Editing a nanobody against the N-acetylgalactosamine-specific PTS IIB component

Target, the PTS system N-acetylgalactosamine-specific IIB component: MTQPNIVWTRIDERLLHGQIRITWGKHTEANLILVANDDAAEGPNAAFMQAGMKASAGGEYAVRFFSIQKTIDVIHKASPQQKVFILCNNPTDVARLVDGGVPITHCNVGNMHFHEGKRQIAKTVSVDQEDLEAFHRMVGRGVTCTVQNTPDQTPVNVIELAASA

Starting nanobody: EVQLVESGGGLVKPGGSLRLSCAASGFAVSTHTLAWFRQAPGKEREFVSAILLGGEIVYVDSVKGRFTISRDNAKNSLYLQMNSLRAEDTAVYYCAASPTIGANEKMLDYWGQGTLVTVSS

A model of the two together, with the target as the first chain:
Amino acid sequence: MTQPNIVWTRIDERLLHGQIRITWGKHTEANLILVANDDAAEGPNAAFMQAGMKASAGGEYAVRFFSIQKTIDVIHKASPQQKVFILCNNPTDVARLVDGGVPITHCNVGNMHFHEGKRQIAKTVSVDQEDLEAFHRMVGRGVTCTVQNTPDQTPVNVIELAASA
Amino acid sequence: EVQLVESGGGLVKPGGSLRLSCAASGFAVSTHTLAWFRQAPGKEREFVSAILLGGEIVYVDSVKGRFTISRDNAKNSLYLQMNSLRAEDTAVYYCAASPTIGANEKMLDYWGQGTLVTVSS
């Protein structure tokens, strides 16, 4: 079995949107966007979410929608030519992928919006205790987790930001 | 002020038809993603159909071939023609709109009050 070519893994509460297509997709040279999200793959609104996200990709990328478990089950079957960009909308789901053996070495933290019960640690990032536990779990597995909203920004370690916020 | 007002709900027997209307004000329907959602008692609101900004039409699988979404730009209205109705189609139907291309973060910005559809013998 060959290892999948995972070129990027990003947390973005908006999942796939136009800025991904214009900036991160080009920067990473991805040719396949994998939205790993149970609701988008199998939820009651999956058809709407999938159509909207495909439209946001503008026809420039192959787009797939898998549950977290389906991603774990099939990611090692990716062809060597697939440059996979993984999108999740929360850190717990990325931690689930890592725990399931998906070979993620770096987790980009893009957008995690403020909601009641969260505290802001960066302009575009707010976290609660569950989020922090997920980041610690990923770091404990050797994953580097950095806040970086756009490719031209300097990445900052999420654990360090949370400690100093 | 943006408003969406649904009408056309009612009681119908299985196999029957209804046509829902949604009158929009405060924006032109041609500039928005438009959608129908429904919520049955005790269940989460679920997607039924949408017209995306580019004109692509999407249906949930359970209504394909039975429901038809359309819009009338001159009347600034969205419609849902519901044929071959089944008991499981019983729900409050909501019209919704957003000025953006749909994505999960693009939960629709504007919602109507809902119109009740009851499919019963």
């Amino acid at each position: 079995m060959t290892q999948p070519n995972i070129v990027w893994t990003r947390i973005d509460e908006r999942l796939l949107h136009g800025q991904i297509r214009i900036t991160w997709g080009k920067h990473t040279e991805a040719n396949l966007i994998l939205v790993a999200n149970d609701d988008a793959a199998e939820g009651p609104n999956a058809a709407f979410m999938q159509a909207g996200m495909k439209a946001s990709a503008g026809g420039e990328y192959a787009v797939r929608f898998f549950s977290i478990q389906k991603t774990i089950d099939v990611i090692h079957k990716a062809s060597p030519q697939q440059k996979v960009f993984i999108l999740c909308n929360n850190p717990t789901d990325v931690a689930r992928l890592v725990d399931g053996g998906v070979p993620i070495t770096h987790c980009n933290v893009g957008n995690m919006h403020f909601h009641e019960g969260k505290r802001q640690i960066a302009k575009t990032v707010s976290v609660d205790q569950e989020d922090l536990e997920a980041f610690h779990r990923m770091v404990g597995r050797g994953v580097t987790c950095t806040v970086q909203n756009t490719p031209d920004q300097t990445p900052v370690n999420v654990i360090e930001l949370a400690a100093s916020a | 002020e943006v408003q969406l007002v649904e009408s056309g709900g009612g009681l119908v027997k299985p196999g029957g038809s209804l046509r829902l209307s949604c009158a929009a004000s405060g924006f032109a329907v041609s500039t928005h993603t438009l959608a129908w959602f429904r919520q049955a008692p005790g269940k989460e609101r679920e997607f039924v159909s949408a017209i995306l900004l580019g004109g692509e039409i999407v249906y949930v699988d359970s209504v394909k071939g039975r429901f038809t979404i359309s819009r009338d730009n001159a009347k600034n209205s969205l419609y849902l023609q519901m044929n071959s109705l089944r008991a499981e189609d019983t729900a409050v139907y909501y019209c919704a709109a957003s000025p953006t291309i749909g994505a999960n973060e693009k939960m629709l910005d504007y919602w109507g009050q809902g119109t009740l559809v009851t499919v019963s013998s």

The site is a helical stretch of the target from Ala47 to Ser56, with loop residues Pro44, Asn45 and Glu13 to Leu16 nearby. Initially, binder Thr33, Phe37, Phe47, Ala50 and Leu108 gather around target Phe48, while binder Leu52 and Val58 meet target Ala51. Numbering is sequential along each chain and follows no antibody scheme.

All structures and outcomes here are a model's best guesses, computed rather than measured. Each trial edits the current lead, the best design so far.

Q: Where does the binder's CDR3 edit Leu108→Phe land relative to the starting design?

A: Below it in predicted binding. Leucine rests against target Phe48, whereas the phenylalanine variant cannot be placed reliably on the target, so its contacts offer no explanation. Leu108 stays.

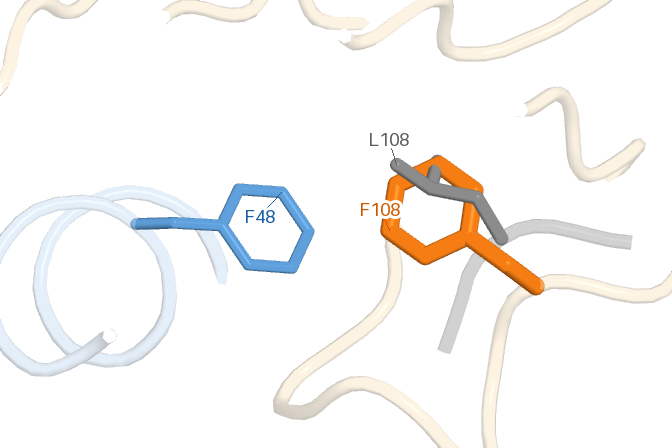
Binder Leu108→Phe beside target Phe48, with the old side chain gray, the new one orange and target residues blue. Each close-up shows one of several predicted models, with close polar atoms joined by dashes; the text follows the consensus of the predictions, so the two can differ.

Q: Suppose someone makes the framework edit Val58→Leu. Is that an upgrade?

A: No, a predicted downgrade. Valine lies against target Ala47 and Ala51, and with leucine the binding arrangement becomes uncertain. These small alanines may bring the helix too close for a longer side chain. Val58 stays.

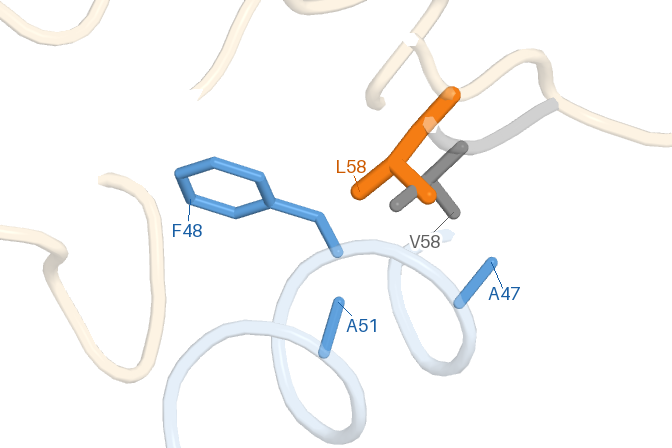
Binder Val58→Leu with target Ala47, Phe48 and Ala51.

Q: Is the target bound less tightly after Asn104→Thr in CDR3?

A: No, more tightly, the model predicts. Both residues touch target Met49, but threonine's methyl group may suit that nonpolar side chain better than asparagine's amide does. This variant becomes the current lead.

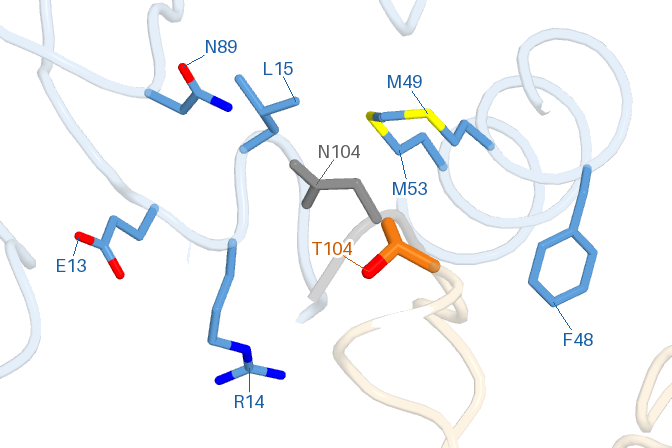
Binder Asn104→Thr with target residues including Arg14, Phe48, Met49 and Met53.

Q: What is the expected effect of framework Ala50→Phe together with CDR3 Glu105→Tyr?

A: Binding is expected to diminish greatly. In the current lead, Ala50 touches target Phe48 and Glu105 hydrogen-bonds to target Asn45; the variant yields no dependable complex. Crowding or a lost hydrogen bond could be responsible, but this trial cannot separate the edits. Both are dropped.

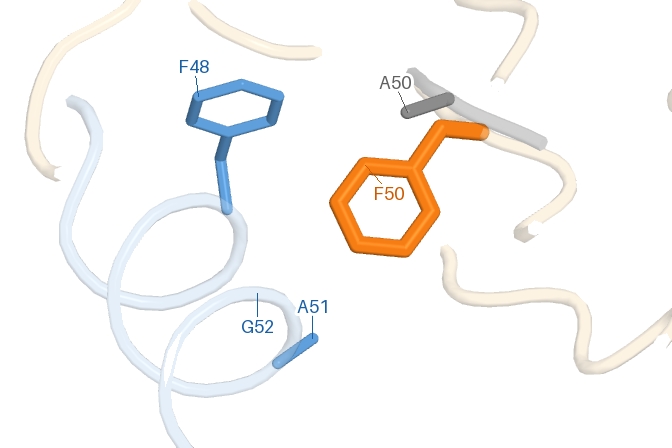
Binder Ala50→Phe with target Phe48, Ala51 and Gly52.

Q: Does the binder gain or lose affinity with Ala103→Ser and Met107→Phe, both in CDR3?

A: It gains a great deal of predicted affinity. Ala103 only grazes the target helix, while serine hydrogen-bonds to the backbone of target Arg14. Met107 touches that same arginine, and phenylalanine extends the contact to target Glu13 and His113. Binder Glu105 also settles against target Asn45. The pair seems to anchor CDR3 beside the helix, and both edits join the current lead.

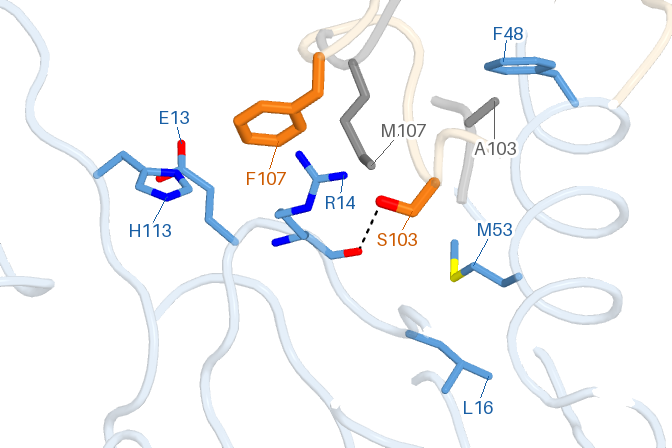
Binder Ala103→Ser and Met107→Phe with target residues including Glu13, Arg14 and His113.

Q: Which direction does binding move with Ile101→Trp and Thr104→Val in CDR3?

A: Sharply downward in the model. Ile101 covers target Gly52 and Ala55, but tryptophan keeps only Ala55. Valine merely brushes target Met49, which threonine lies against. Binder Ser103 also loses its hydrogen bond, and Glu105 its packing against target Asn45. The loop may have shifted, though neither edit can be singled out. Neither is kept.

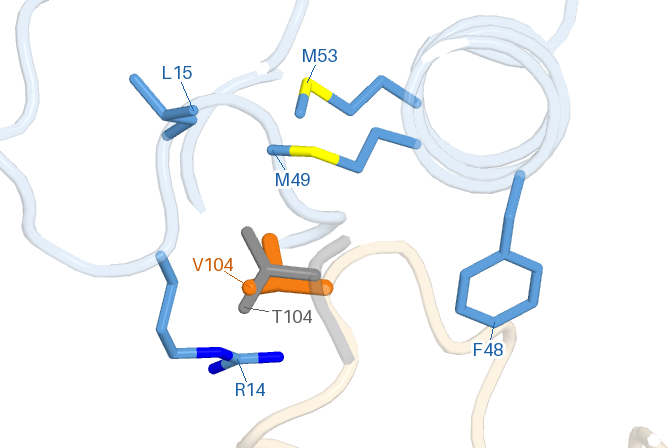
Binder Thr104→Val with target Arg14, Leu15, Phe48, Met49 and Met53.

Q: Where does Phe107→Val land relative to the current lead?

A: Far below it in predicted binding. The ring reaches target Glu13, Arg14 and His113, whereas valine holds no consistent contact, and binder Glu105 again stops packing against target Asn45. Valine is probably too short to span the gap. Phe107 stays.

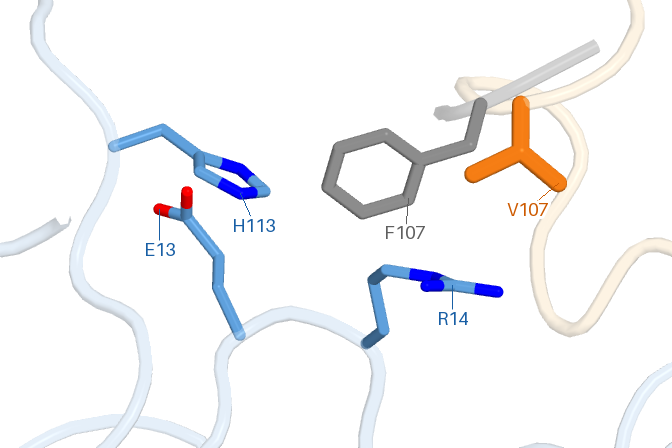
Binder Phe107→Val with target Glu13, Arg14 and His113.

Q: Would Leu108→Gln be an upgrade for binding?

A: No, a large predicted downgrade. Leucine gives target Phe48 a nonpolar partner, and with glutamine the model finds no convincing placement. A polar amide plausibly fits poorly in this hydrophobic cluster. The edit is discarded.

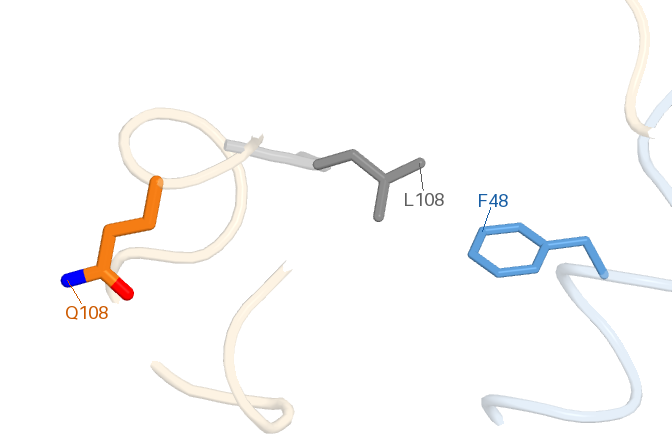
Binder Leu108→Gln, overlaid on the earlier design's pose, beside target Phe48.

Q: Is the target bound less tightly after Glu105→Thr?

A: Yes, less tightly, by prediction. Threonine still touches target Asn45 but lacks glutamate's hydrogen bond to it, perhaps for want of reach. Binder Phe107 also loses contact with target Glu13 and His113, which suggests that these CDR3 positions support each other. Glu105 stays.

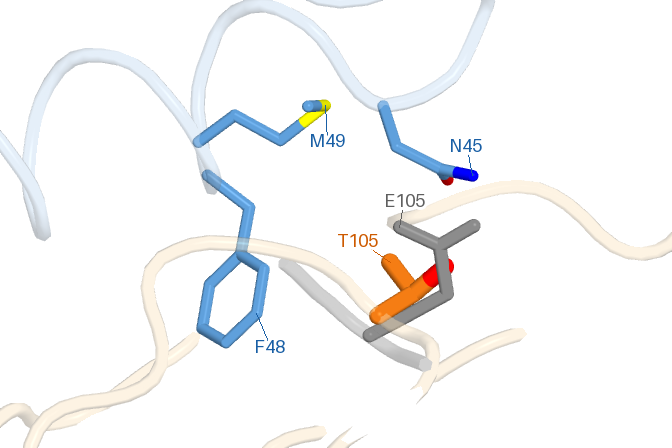
Binder Glu105→Thr with target Asn45, Phe48 and Met49.

Q: What effect is expected from Val58→Leu now that CDR3 has changed?

A: It is expected to weaken binding greatly. Valine's fit against target Ala47 and Ala51 again gives way to an uncertain complex. The added CDR3 contacts apparently cannot compensate, and the current lead stands.

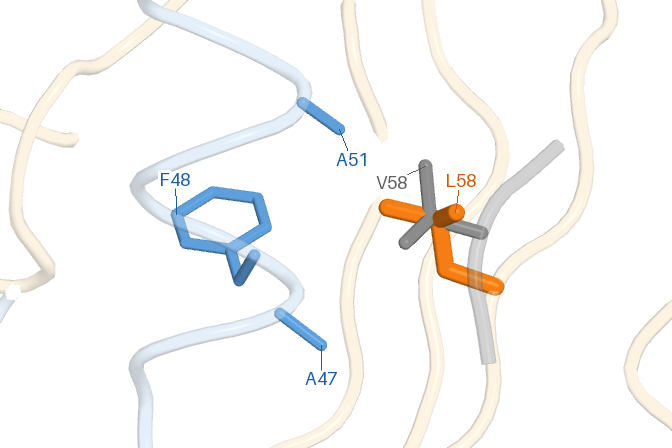
Binder Val58→Leu beside target Ala47, Phe48 and Ala51.

Q: Does the Leu108→Trp variant gain or lose affinity?

A: It loses predicted affinity heavily. No trustworthy arrangement replaces leucine's contact with target Phe48. Taken with the phenylalanine trial, this suggests there is too little room for an aromatic ring. Leucine remains.

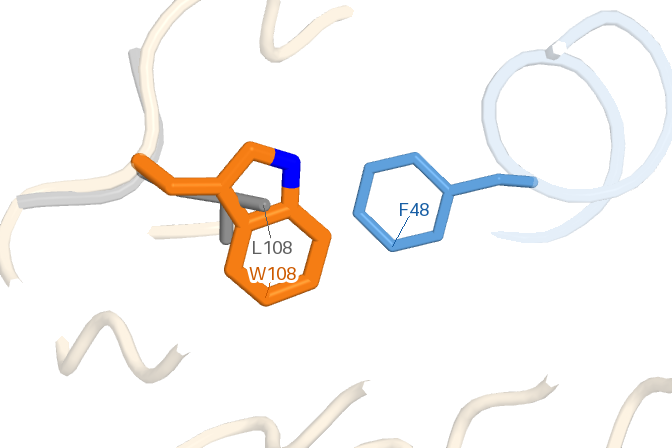
Binder Leu108→Trp, overlaid on the earlier design's pose, beside target Phe48.

Q: Which way does binding move with Val58→Arg?

A: Steeply downward, as computed. Valine meets target Ala47 and Ala51, but the arginine variant has no reliable position on the target. Two alanines offer a charge no partner, and probably leave little space for so long a side chain. The edit is dropped.

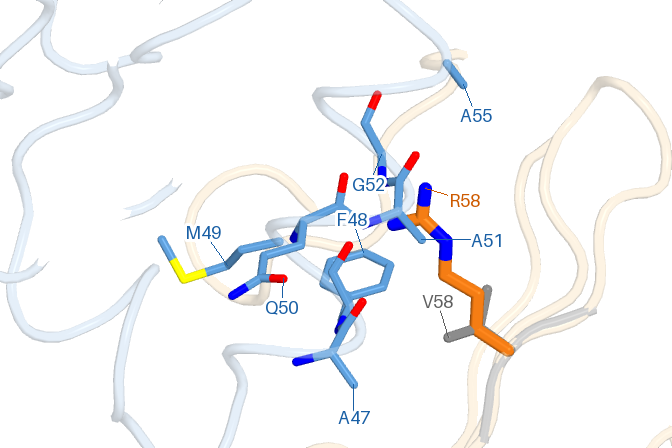
Binder Val58→Arg, overlaid on the earlier design's pose, with target Ala47 through Gly52 and Ala55.

Q: How does Leu108→Val place against the current lead?

A: Below it in modelled binding. The shorter valine cannot maintain leucine's contact with target Phe48, and a new contact between binder Ser103 and target Met53 does not make up the difference. Being nonpolar seems insufficient without the reach. Leu108 stays.

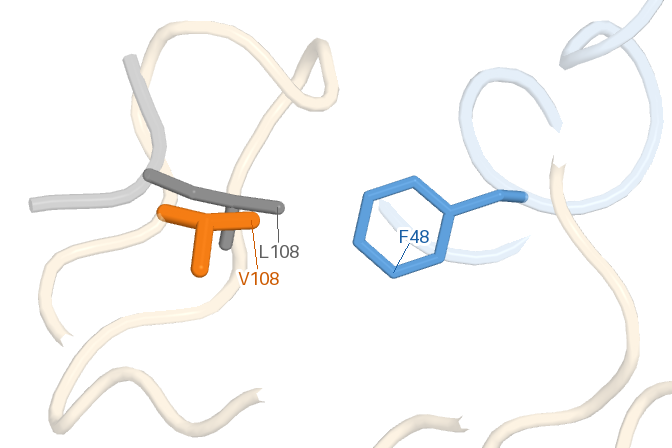
Binder Leu108→Val beside target Phe48.

Q: Suppose Val58→Leu and Ile101→Asp are made together. Is that an upgrade?

A: No, a large predicted downgrade. Leucine keeps target Ala51 but loses Ala47, and aspartate only skims target Gly52, Ala55 and Ser56, where isoleucine sits against the first two. Val58→Leu is already very costly alone, so aspartate's share is unclear. Both are discarded.

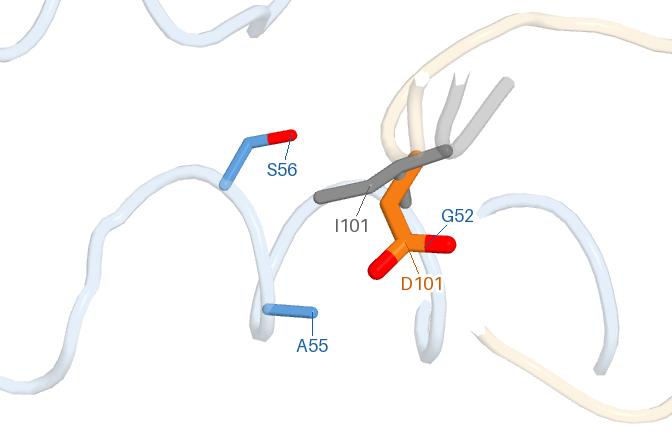
Binder Ile101→Asp with target Gly52, Ala55 and Ser56.

Q: Is the target held less tightly after Gly102→Pro in CDR3?

A: No, more tightly in the prediction. Glycine hardly reaches target Gly52, while the proline ring rests on target Phe48, and binder Ser103 gains contact with target Met53. Proline adds nonpolar surface and may also stiffen the loop in a useful shape. The edit is kept.

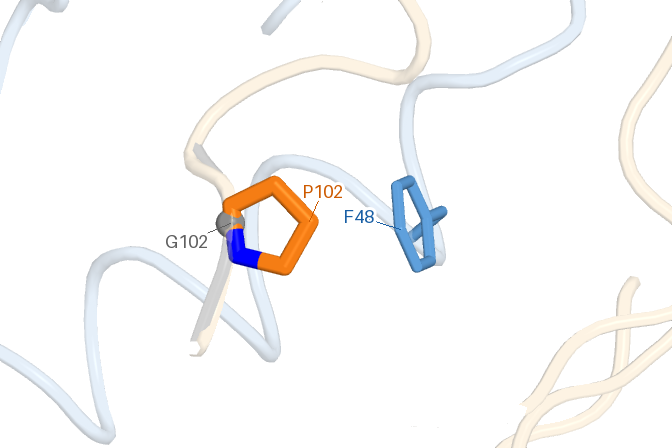
Binder Gly102→Pro beside target Phe48.

The best design overall carries Gly102→Pro, Ala103→Ser, Asn104→Thr and Met107→Phe. It is predicted to bind far better than the start, and its interface is modelled with confidence.

Its sequence: EVQLVESGGGLVKPGGSLRLSCAASGFAVSTHTLAWFRQAPGKEREFVSAILLGGEIVYVDSVKGRFTISRDNAKNSLYLQMNSLRAEDTAVYYCAASPTIPSTEKFLDYWGQGTLVTVSS

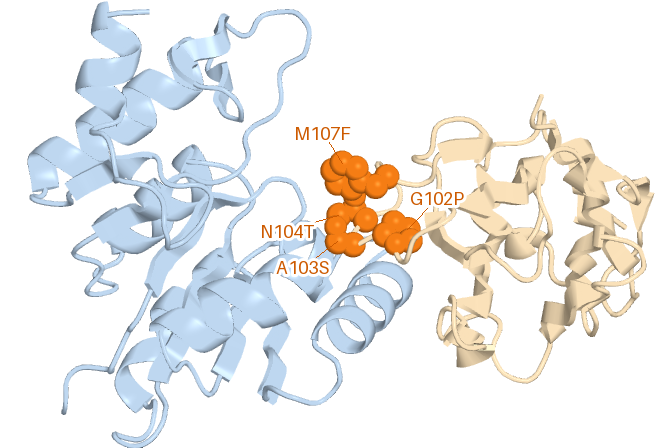
The final complex, with the target pale blue, the binder pale orange and side chains that differ from the start as orange spheres.

The predictions favor a closely fitted nonpolar cluster around target Phe48, built from binder Phe37, Phe47, Ala50, Pro102 and Leu108. Leucine outperforms the shorter, polar and aromatic alternatives tried at 108. Along the helix, binder Leu52, Val58 and Ile101 cover small target residues, with compact valine preferred over leucine or arginine at 58.

Elsewhere in CDR3, they favor Thr104 against target Met49 and an aromatic Phe107 against target Glu13 and Arg14. Hydrogen bonds flank the cluster, from binder Ser103 to the backbone of target Arg14, and from binder Glu105 and the Phe47 backbone to target Asn45. The predictions argue against lengthening binder position 58, shortening 105 or 107, or replacing Leu108, and against the pairs Phe50 with Tyr105 and Trp101 with Val104.